# Substitutions in a nanobody against bacterial structural protein P5

Target, bacterial structural protein P5: MDRMPRGIRNNNPGNIRHGEDWKGLAEDQPDDAFCTFVDPQYGIRAMGRVLLNYQRRHGINTVEGIVNRWAPPVENDTGAYVAHVAQRLGVNAEEPIVVTEHLEDLVTALIVHENGVNPYDVEVIMEGCQMARV

Starting nanobody, numbered sequentially along the chain: QVKLEESGGGLVQAGRSLRLSCAASEHLSGFYAMGWFRQAPGKERESVAVIYIGSGSTSYADSVKGRFTISRDNAKKTLYLQMNSLKPEDTAVYYCAADRPKSPDYNSWGQGTQVTVSS

Modelled complex:
Amino acid sequence: MDRMPRGIRNNNPGNIRHGEDWKGLAEDQPDDAFCTFVDPQYGIRAMGRVLLNYQRRHGINTVEGIVNRWAPPVENDTGAYVAHVAQRLGVNAEEPIVVTEHLEDLVTALIVHENGVNPYDVEVIMEGCQMARV
Amino acid sequence: QVKLEESGGGLVQAGRSLRLSCAASEHLSGFYAMGWFRQAPGKERESVAVIYIGSGSTSYADSVKGRFTISRDNAKKTLYLQMNSLKPEDTAVYYCAADRPKSPDYNSWGQGTQVTVSS
């Protein structure tokens, strides 16, 4: 159990850092670097909110653009990340997409890359993404 | 939590220059972008200049192109705005902001520094 990926243990599969007053943050925050959510749906909601705002507020609508903002090169192999996400979505990295139409696939791809695994049923992913849309 | 502190504002005559500084509590290389924004009394806050940290690309509002230059010093963890040929219309509170990865919008903001340009 203690060998679970950090993001899965924190109900924060996107590994979102402290600094935003997210819905569903747990009262106890045992991880100094990353948020802990009360359940995974809220962690997934937070991922969805960030991704939707990339397009809505910043006009970012390609896998390359999204991943470069989500995981910039200084702490990440962003090229490998872009390739992984583009492959999972079945799109070219520079192809424009409508983020809300790909949201579940985007979130799932990010979860797998961040944690090495997606432990969540599709219903949990869908619920978290739908919470982000409203 | 990132802390940003602006300095260099003040009262200046039209046609003169000012340089604003923004000291960050973290290395700049961890940000996606940093920018300068301004808000004049009774107006909404507007983007002035943005620098994308990885690429070094810059973007400017049309009203300041050719007069303002955004730059950074990674060693000093500092963002700059060089403001030349200042006009009364540039009068505003100027804010430094940073765009961290996995954040929905600019989520780190300074307290602001007043720039007043007199004719």
């Amino acid at each position: 159990m203690d060998r679970m990926p950090r993001g899965i243990r924190n109900n924060n599969p996107g590994n979102i850092r402290h600094g935003e007053d997210w819905k569903g943050l747990a009262e106890d925050q045992p991880d100094d670097a990353f948020c802990t959510f009360v359940d995974p749906q809220y962690g997934i909601r937070a991922m969805g909110r960030v991704l939707l705002n990339y397009q809505r507020r910043h006009g970012i609508n390609t896998v390359e653009g999204i991943v470069n903002r989500w995981a910039p090169p200084v702490e990440n192999d962003t090229g490998a990340y872009v390739a992984h996400v583009a492959q999972r979505l079945g799109v070219n990295a520079e192809e424009p997409i409508v983020v809300t139409e790909h949201l579940e696939d985007l979130v799932t791809a990010l979860i797998v890359h961040e944690n090495g695994v997606n432990p969540y049923d599709v219903e949990v992913i869908m619920e978290g993404c739908q919470m982000a849309r409203v | 939590q990132v802390k940003l502190e602006e300095s260099g504002g003040g009262l200046v005559q039209a046609g003169r220059s000012l340089r604003l500084s923004c000291a960050a509590s973290e290395h700049l290389s961890g940000f996606y972008a940093m920018g300068w924004f301004r808000q004049a009394p009774g107006k909404e806050r507007e983007s002035v200049a943005v620098i994308y940290i990885g690429s070094g690309s810059t973007s400017y509002a049309d009203s300041v192109k050719g007069r303002f230059t955004i730059s950074r010093d990674n060693a000093k963890k500092t963002l700059y705005l060089q403001m030349n040929s200042l006009k009364p219309e540039d009068t505003a509170v100027y804010y430094c902001a940073a765009d961290r990865p996995k954040s929905p919008d600019y989520n780190s903001w300074g307290q602001g520094t007043q720039v007043t340009v007199s004719s």

Every structure and outcome here was computed, and none was measured.

(1) The first variant combined Tyr32→Phe in the binder's CDR1 with Asp99→Arg and Pro101→Met in CDR3. Tyr32 had rested against target Asn68, Arg69 and Pro72, Asp99 had formed a salt bridge with Arg69, and Pro101 had touched Pro72. The variant was a far poorer predicted binder. It had no reliable pose; repulsion between the new arginine and target Arg69 was one possible cause.

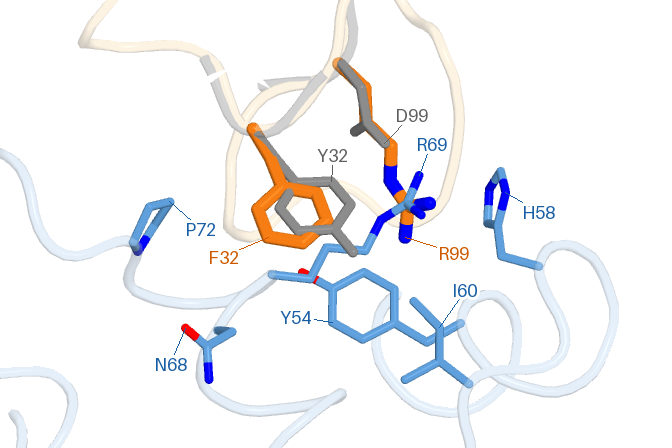
Tyr32→Phe and Asp99→Arg laid onto the starting pose near target Asn68, Arg69 and Pro72, with old side chains gray, new ones orange and target residues blue. Each close-up shows one of several predicted models, with close polar atoms joined by dashes; the text counts only contacts that most of the models share.

(2) Arg100→Phe, Lys102→Arg and Pro104→Leu were made together in CDR3. Arg100 had hydrogen-bonded to the backbone of target His18. Lys102 had contacted target Gly14, Asn15, Tyr54, Trp70 and Glu114, while Pro104 had lain against Trp22, Val50 and Asn53. The variant outperformed the start in silico and became the baseline. Phe100 now leaned on target Arg17, Arg102 bonded to the Gly14 and Trp70 backbones while keeping a salt bridge to Glu114, and Leu104 extended the packing to Glu20 and Arg49. Binder Ser29 and Gly30 also gained hydrogen bonds to target Glu75. A closer fit probably helped, though this variant could not divide the credit.

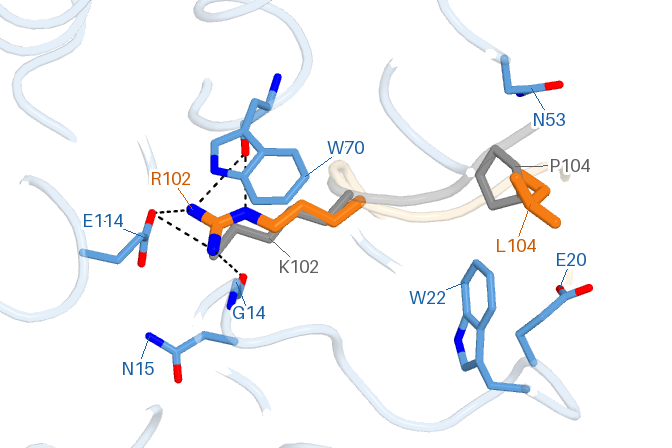
Lys102→Arg and Pro104→Leu with target Gly14, Trp22, Asn53, Trp70 and Glu114.

(3) Ser29→Tyr replaced a CDR1 residue that had hydrogen-bonded to target Glu75. Predicted binding was about the same, and serine was kept. The tyrosine lay against target Val74 and Glu75, so added packing may have offset the lost bond.

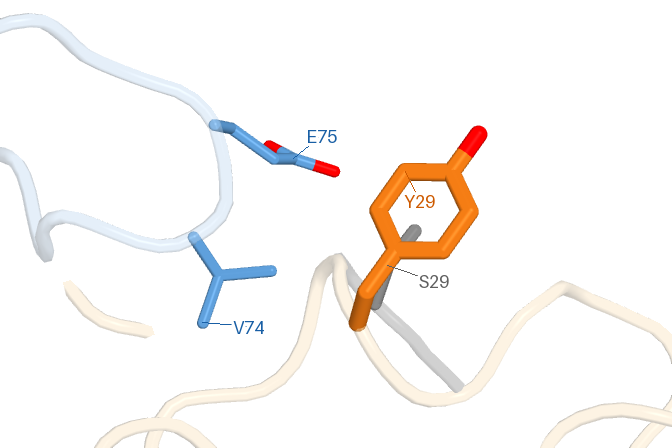
Ser29→Tyr beside target Val74 and Glu75.

(4) Ile53→Leu in CDR2 accompanied Pro101→Lys and Asp105→Ser in CDR3. Ile53 had made no steady contact, Pro101 had touched target Pro72 and bonded through its backbone to Tyr54, and Asp105 had paired with target Arg57. The variant was inferior by the score and was dropped. Lys101 gained a salt bridge to target Glu75, but the Tyr54 bond and Arg57 pairing disappeared, and Leu53 and Ser105 only grazed the target. Binder Gly30, Phe100 and Asn107 lost contacts too, suggesting a wider disturbance that one new salt bridge could not repay.

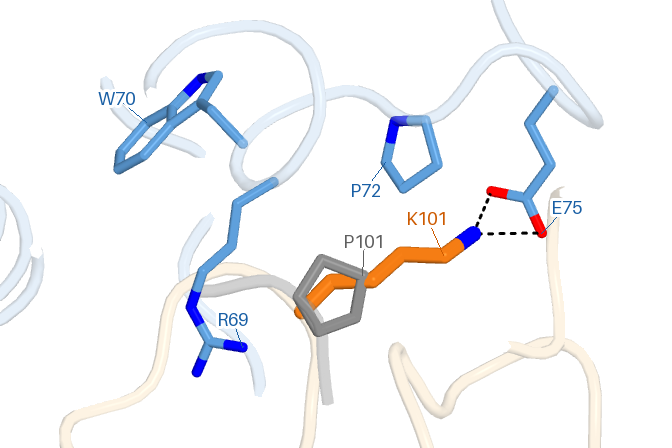
Pro101→Lys near target Arg69, Trp70, Pro72 and Glu75.

(5) Asn107→Ser shortened a CDR3 side chain that had sat against target Gly19. The variant performed about equally in silico and was not adopted. Ser107 just brushed target Glu20. Binder Asp105 gained hydrogen bonds to target Asn53 and His58, perhaps balancing contacts lost by binder Ser29, Gly30 and Phe100.

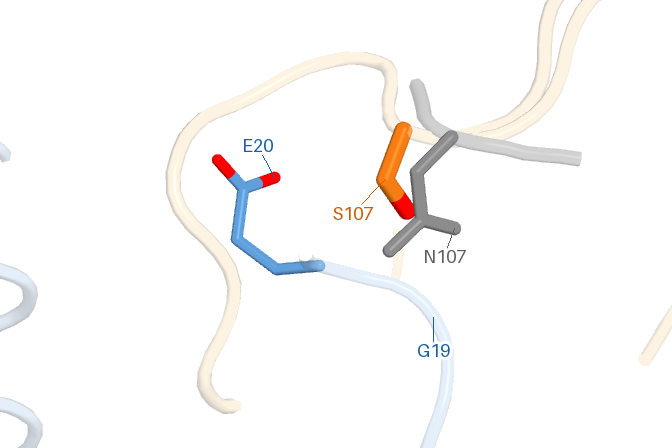
Asn107→Ser beside target Gly19 and Glu20.

(6) Ser29→Thr added a methyl group to the residue that had bonded to target Glu75. Expected affinity was essentially unchanged, and the baseline stood. Threonine touched target Val74 instead, again suggesting that the hydrogen bond was replaceable.

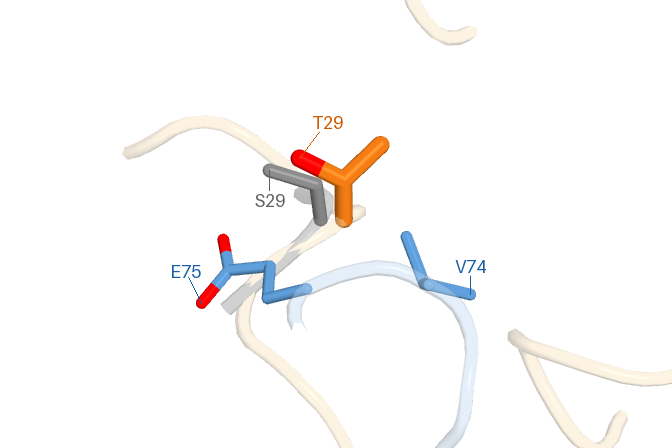
Ser29→Thr beside target Val74 and Glu75.

(7) Tyr32→Asp, Arg102→Trp and Asp105→Met altered residues that had contacted, respectively, target Arg69, the site formed by Gly14, Trp70 and Glu114, and Arg57. The variant underperformed badly in silico and could not be placed with confidence. Losing two salt bridges and putting a bulky ring in the arginine's site were plausible causes.

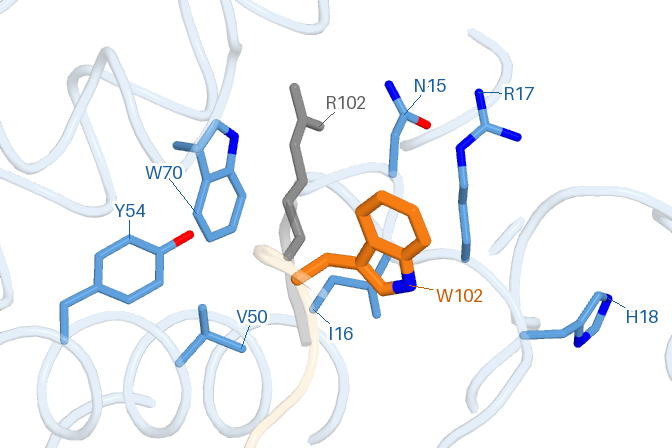
Arg102→Trp among target Asn15, Ile16, Val50, Tyr54 and Trp70.

(8) Tyr32→Trp changed the CDR1 ring that had rested on target Arg69. This was a far better predicted binder and became the baseline. Trp32 covered both Arg69 and Pro72 of the target. The broader indole probably buried more surface, and aromatic faces generally pair well with arginine and proline.

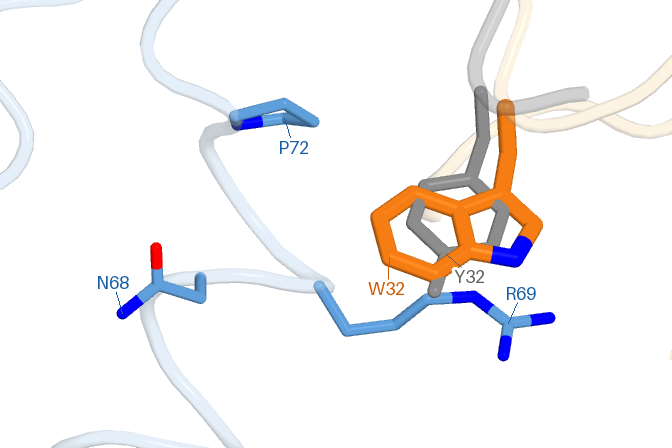
Tyr32→Trp with target Asn68, Arg69 and Pro72.

(9) Gly30→Pro, Pro101→Asn and Arg102→Met came together. Gly30 in CDR1 had skimmed target Glu75, Pro101 had engaged Tyr54 and Pro72, and Arg102 had held Gly14, Trp70 and Glu114. The set was expected to reduce affinity sharply, and no dependable pose emerged. Methionine could not supply arginine's charge or hydrogen bonds, and the other substitutions may have reshaped the loops.

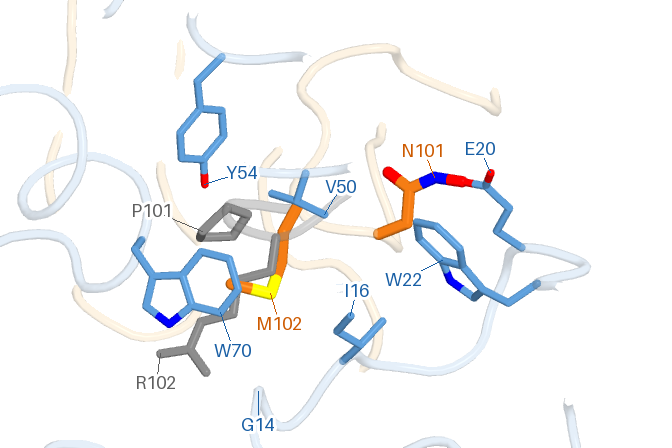
Arg102→Met and Pro101→Asn near target Gly14, Ile16, Tyr54 and Trp70.

(10) Asn107→Lys put a positive charge where the binder had touched target Gly19. The variant was far inferior by the score. Lys107 lay against target Glu20 without forming a salt bridge, and the contacts did not explain so large a loss.

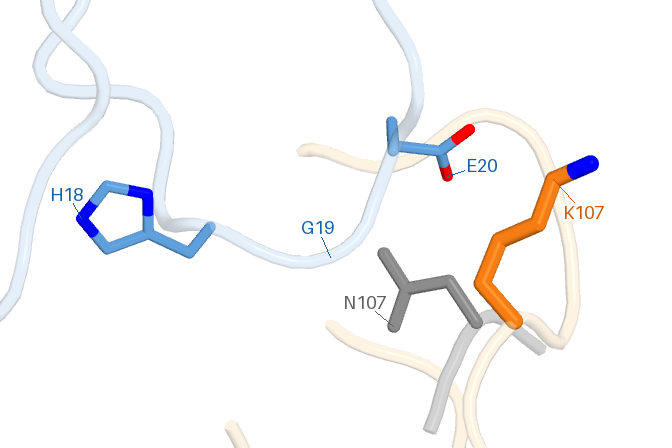
Asn107→Lys beside target His18, Gly19 and Glu20.

(11) Trp32→Tyr was combined with Asp99→Gln and Asp105→Glu. Trp32 had covered target Arg69 and Pro72, and the aspartates had paired with Arg69 and Arg57. The variant was about level with the baseline by the score and was not carried forward. Tyr32 touched only Arg69, Gln99 scarcely reached it, and Glu105 made a backbone hydrogen bond to target Glu20 despite their like charges. Since tryptophan alone had helped so much, the other substitutions, one or both, presumably compensated for its removal.

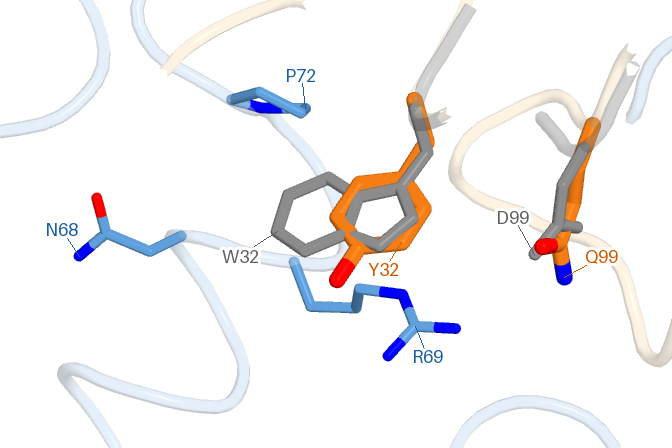
Trp32→Tyr and Asp99→Gln with target Asn68, Arg69 and Pro72.

(12) Pro101→Asn, now on its own, replaced the residue that had nestled against target Pro72 and bonded to Tyr54. The result was a much poorer predicted binder with no trustworthy pose. Proline restricts the backbone, so it may have held CDR3 in the shape that presented neighbouring Arg102 to the target.

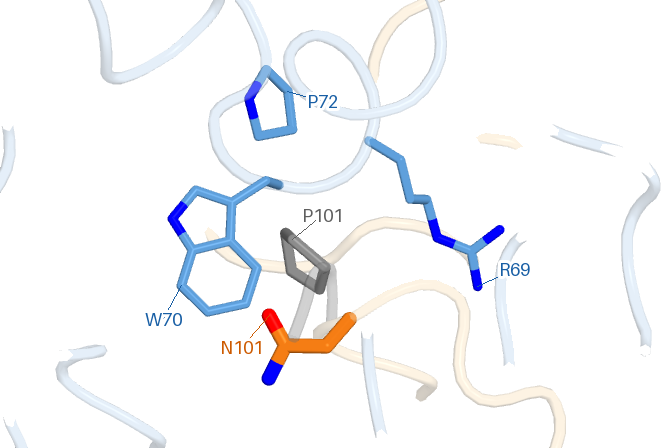
Pro101→Asn laid onto the baseline pose near target Arg69, Trp70 and Pro72.

(13) Leu104→Pro restored the starting residue where leucine had contacted target Trp22, Arg49, Val50 and Asn53. The variant underperformed by a wide margin in silico. Proline reached only target Glu20 and Trp22, and the backbone hydrogen bond to Asn53 was gone. Leucine probably filled this partly hydrophobic patch more completely.

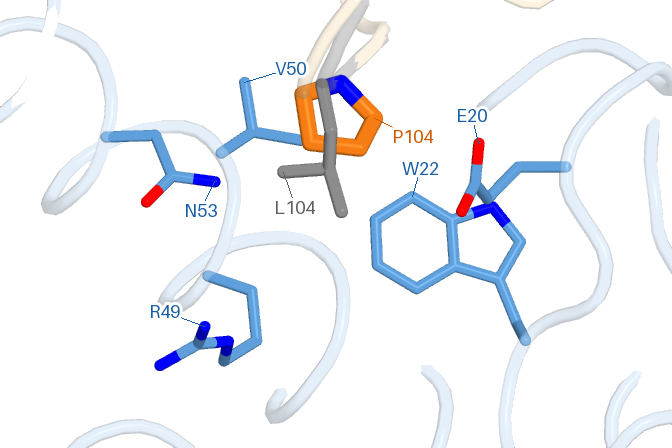
Leu104→Pro among target Glu20, Trp22, Arg49, Val50 and Asn53.

(14) Phe100→His exchanged the ring that had leaned on target Arg17. The substitution was expected to reduce affinity greatly. Histidine still touched Arg17, so the contacts alone gave no explanation; its smaller, more polar ring may have been a weaker partner for the guanidinium group.

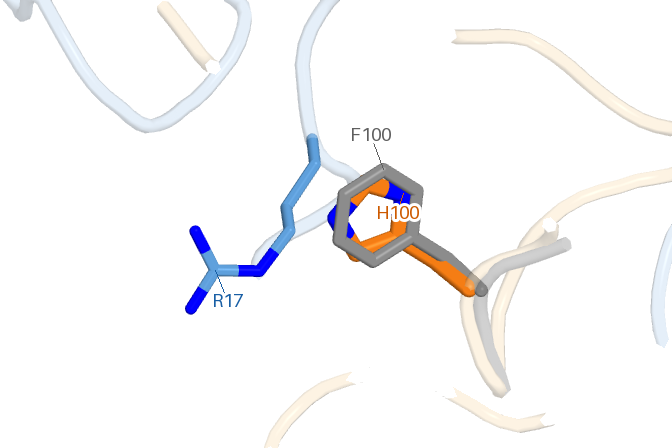
Phe100→His beside target Arg17.

(15) Phe100→Gly, Arg102→Val and Leu104→Met changed the CDR3 residues facing target Arg17, the Trp70 and Glu114 site, and the Trp22 patch. The variant was far inferior by the score, and its placement was uncertain. Removing both a ring and a long cationic side chain probably cost important contacts, although methionine's own effect remained unknown.

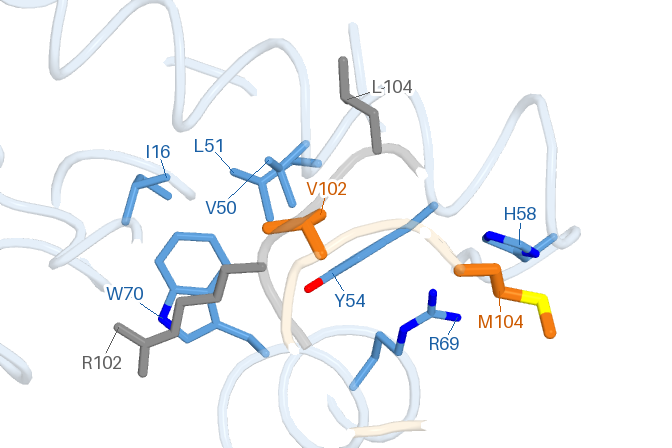
Leu104→Met and Arg102→Val laid onto the baseline pose near target Ile16, Val50, Tyr54 and Trp70.

(16) Arg102→Lys kept the charge of a residue that had paired with target Glu114 and bonded to the Gly14 and Trp70 backbones. It gave a poorer predicted binder. Lysine retained the salt bridge, the Gly14 bond and the packing against Trp70, but lost the hydrogen bond to Trp70. Arginine's forked tip apparently spanned these acceptors better.

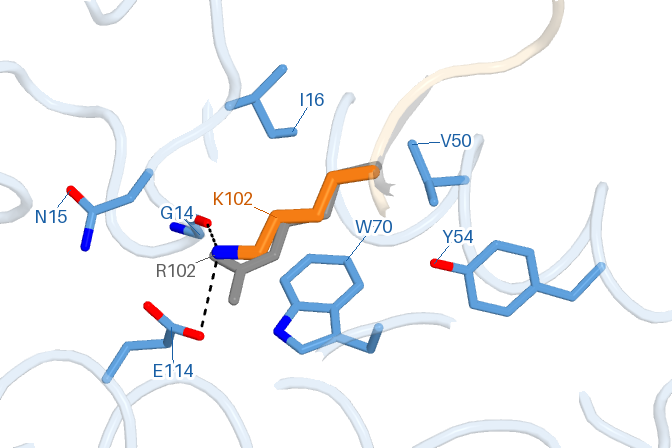
Arg102→Lys with target Gly14, Asn15, Trp70 and Glu114.

(17) Leu104→Asn, Asp105→Leu and Asn107→Phe replaced residues that had met the target's Trp22 patch, Arg57 and Gly19, respectively. The variant underperformed severely in silico and yielded no convincing pose. A polar amide may have suited the patch poorly, but either accompanying substitution could also have contributed.

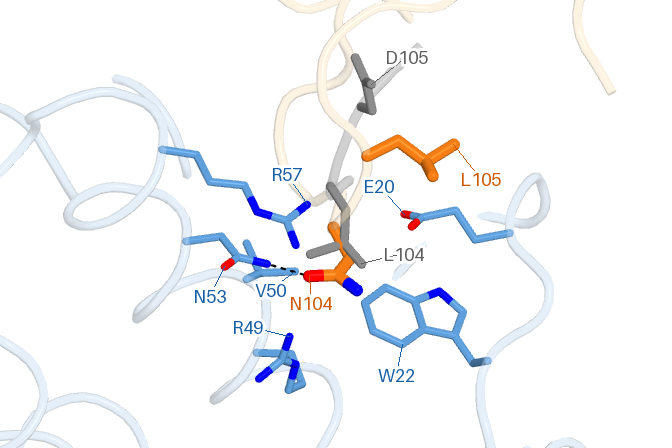
Leu104→Asn and Asp105→Leu near target Trp22, Val50, Asn53 and Arg57.

(18) Asp99→Leu put a nonpolar side chain in place of the CDR3 acid that had paired with target Arg69. The variant was superior by the score and became the baseline. Leu99 made only glancing contact with Arg69, so the contacts did not account for the gain. Possibly the salt bridge had not repaid the cost of stripping water from the aspartate.

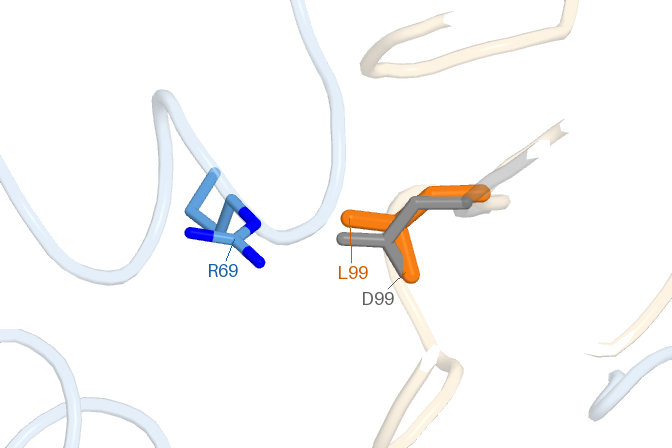
Asp99→Leu beside target Arg69.

The best design carried Tyr32→Trp, Asp99→Leu, Arg100→Phe, Lys102→Arg and Pro104→Leu. It was a far better predicted binder than the start, and its interface was modelled with confidence.

Final nanobody: QVKLEESGGGLVQAGRSLRLSCAASEHLSGFWAMGWFRQAPGKERESVAVIYIGSGSTSYADSVKGRFTISRDNAKKTLYLQMNSLKPEDTAVYYCAALFPRSLDYNSWGQGTQVTVSS

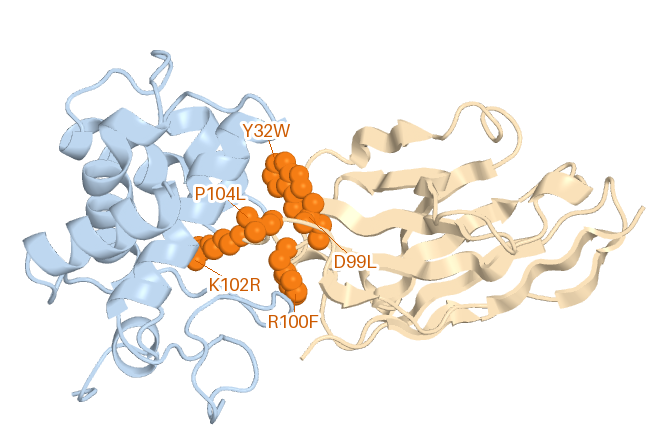
The final complex, with the target pale blue, the binder pale orange and side chains that differ from the start as orange spheres.

Against P5, the predictions favored an interface carried by binder positions 100, 101, 102 and 104 in CDR3, together with position 32 in CDR1. They preferred phenylalanine at 100 against target Arg17, proline at 101 beside target Pro72, and arginine at 102 to reach target Glu114 and the Gly14 and Trp70 backbones. Leucine at 104 suited the target's Trp22 and Val50 patch, and a large aromatic at 32 suited its Arg69 and Pro72. Binder position 99 did better with leucine than with a salt-bridging aspartate, while 29 tolerated tyrosine or threonine and 107 tolerated serine. The predictions argued against histidine at 100, asparagine at 101, proline at 104 and lysine at 107, and at 102 against even the conservative change to lysine.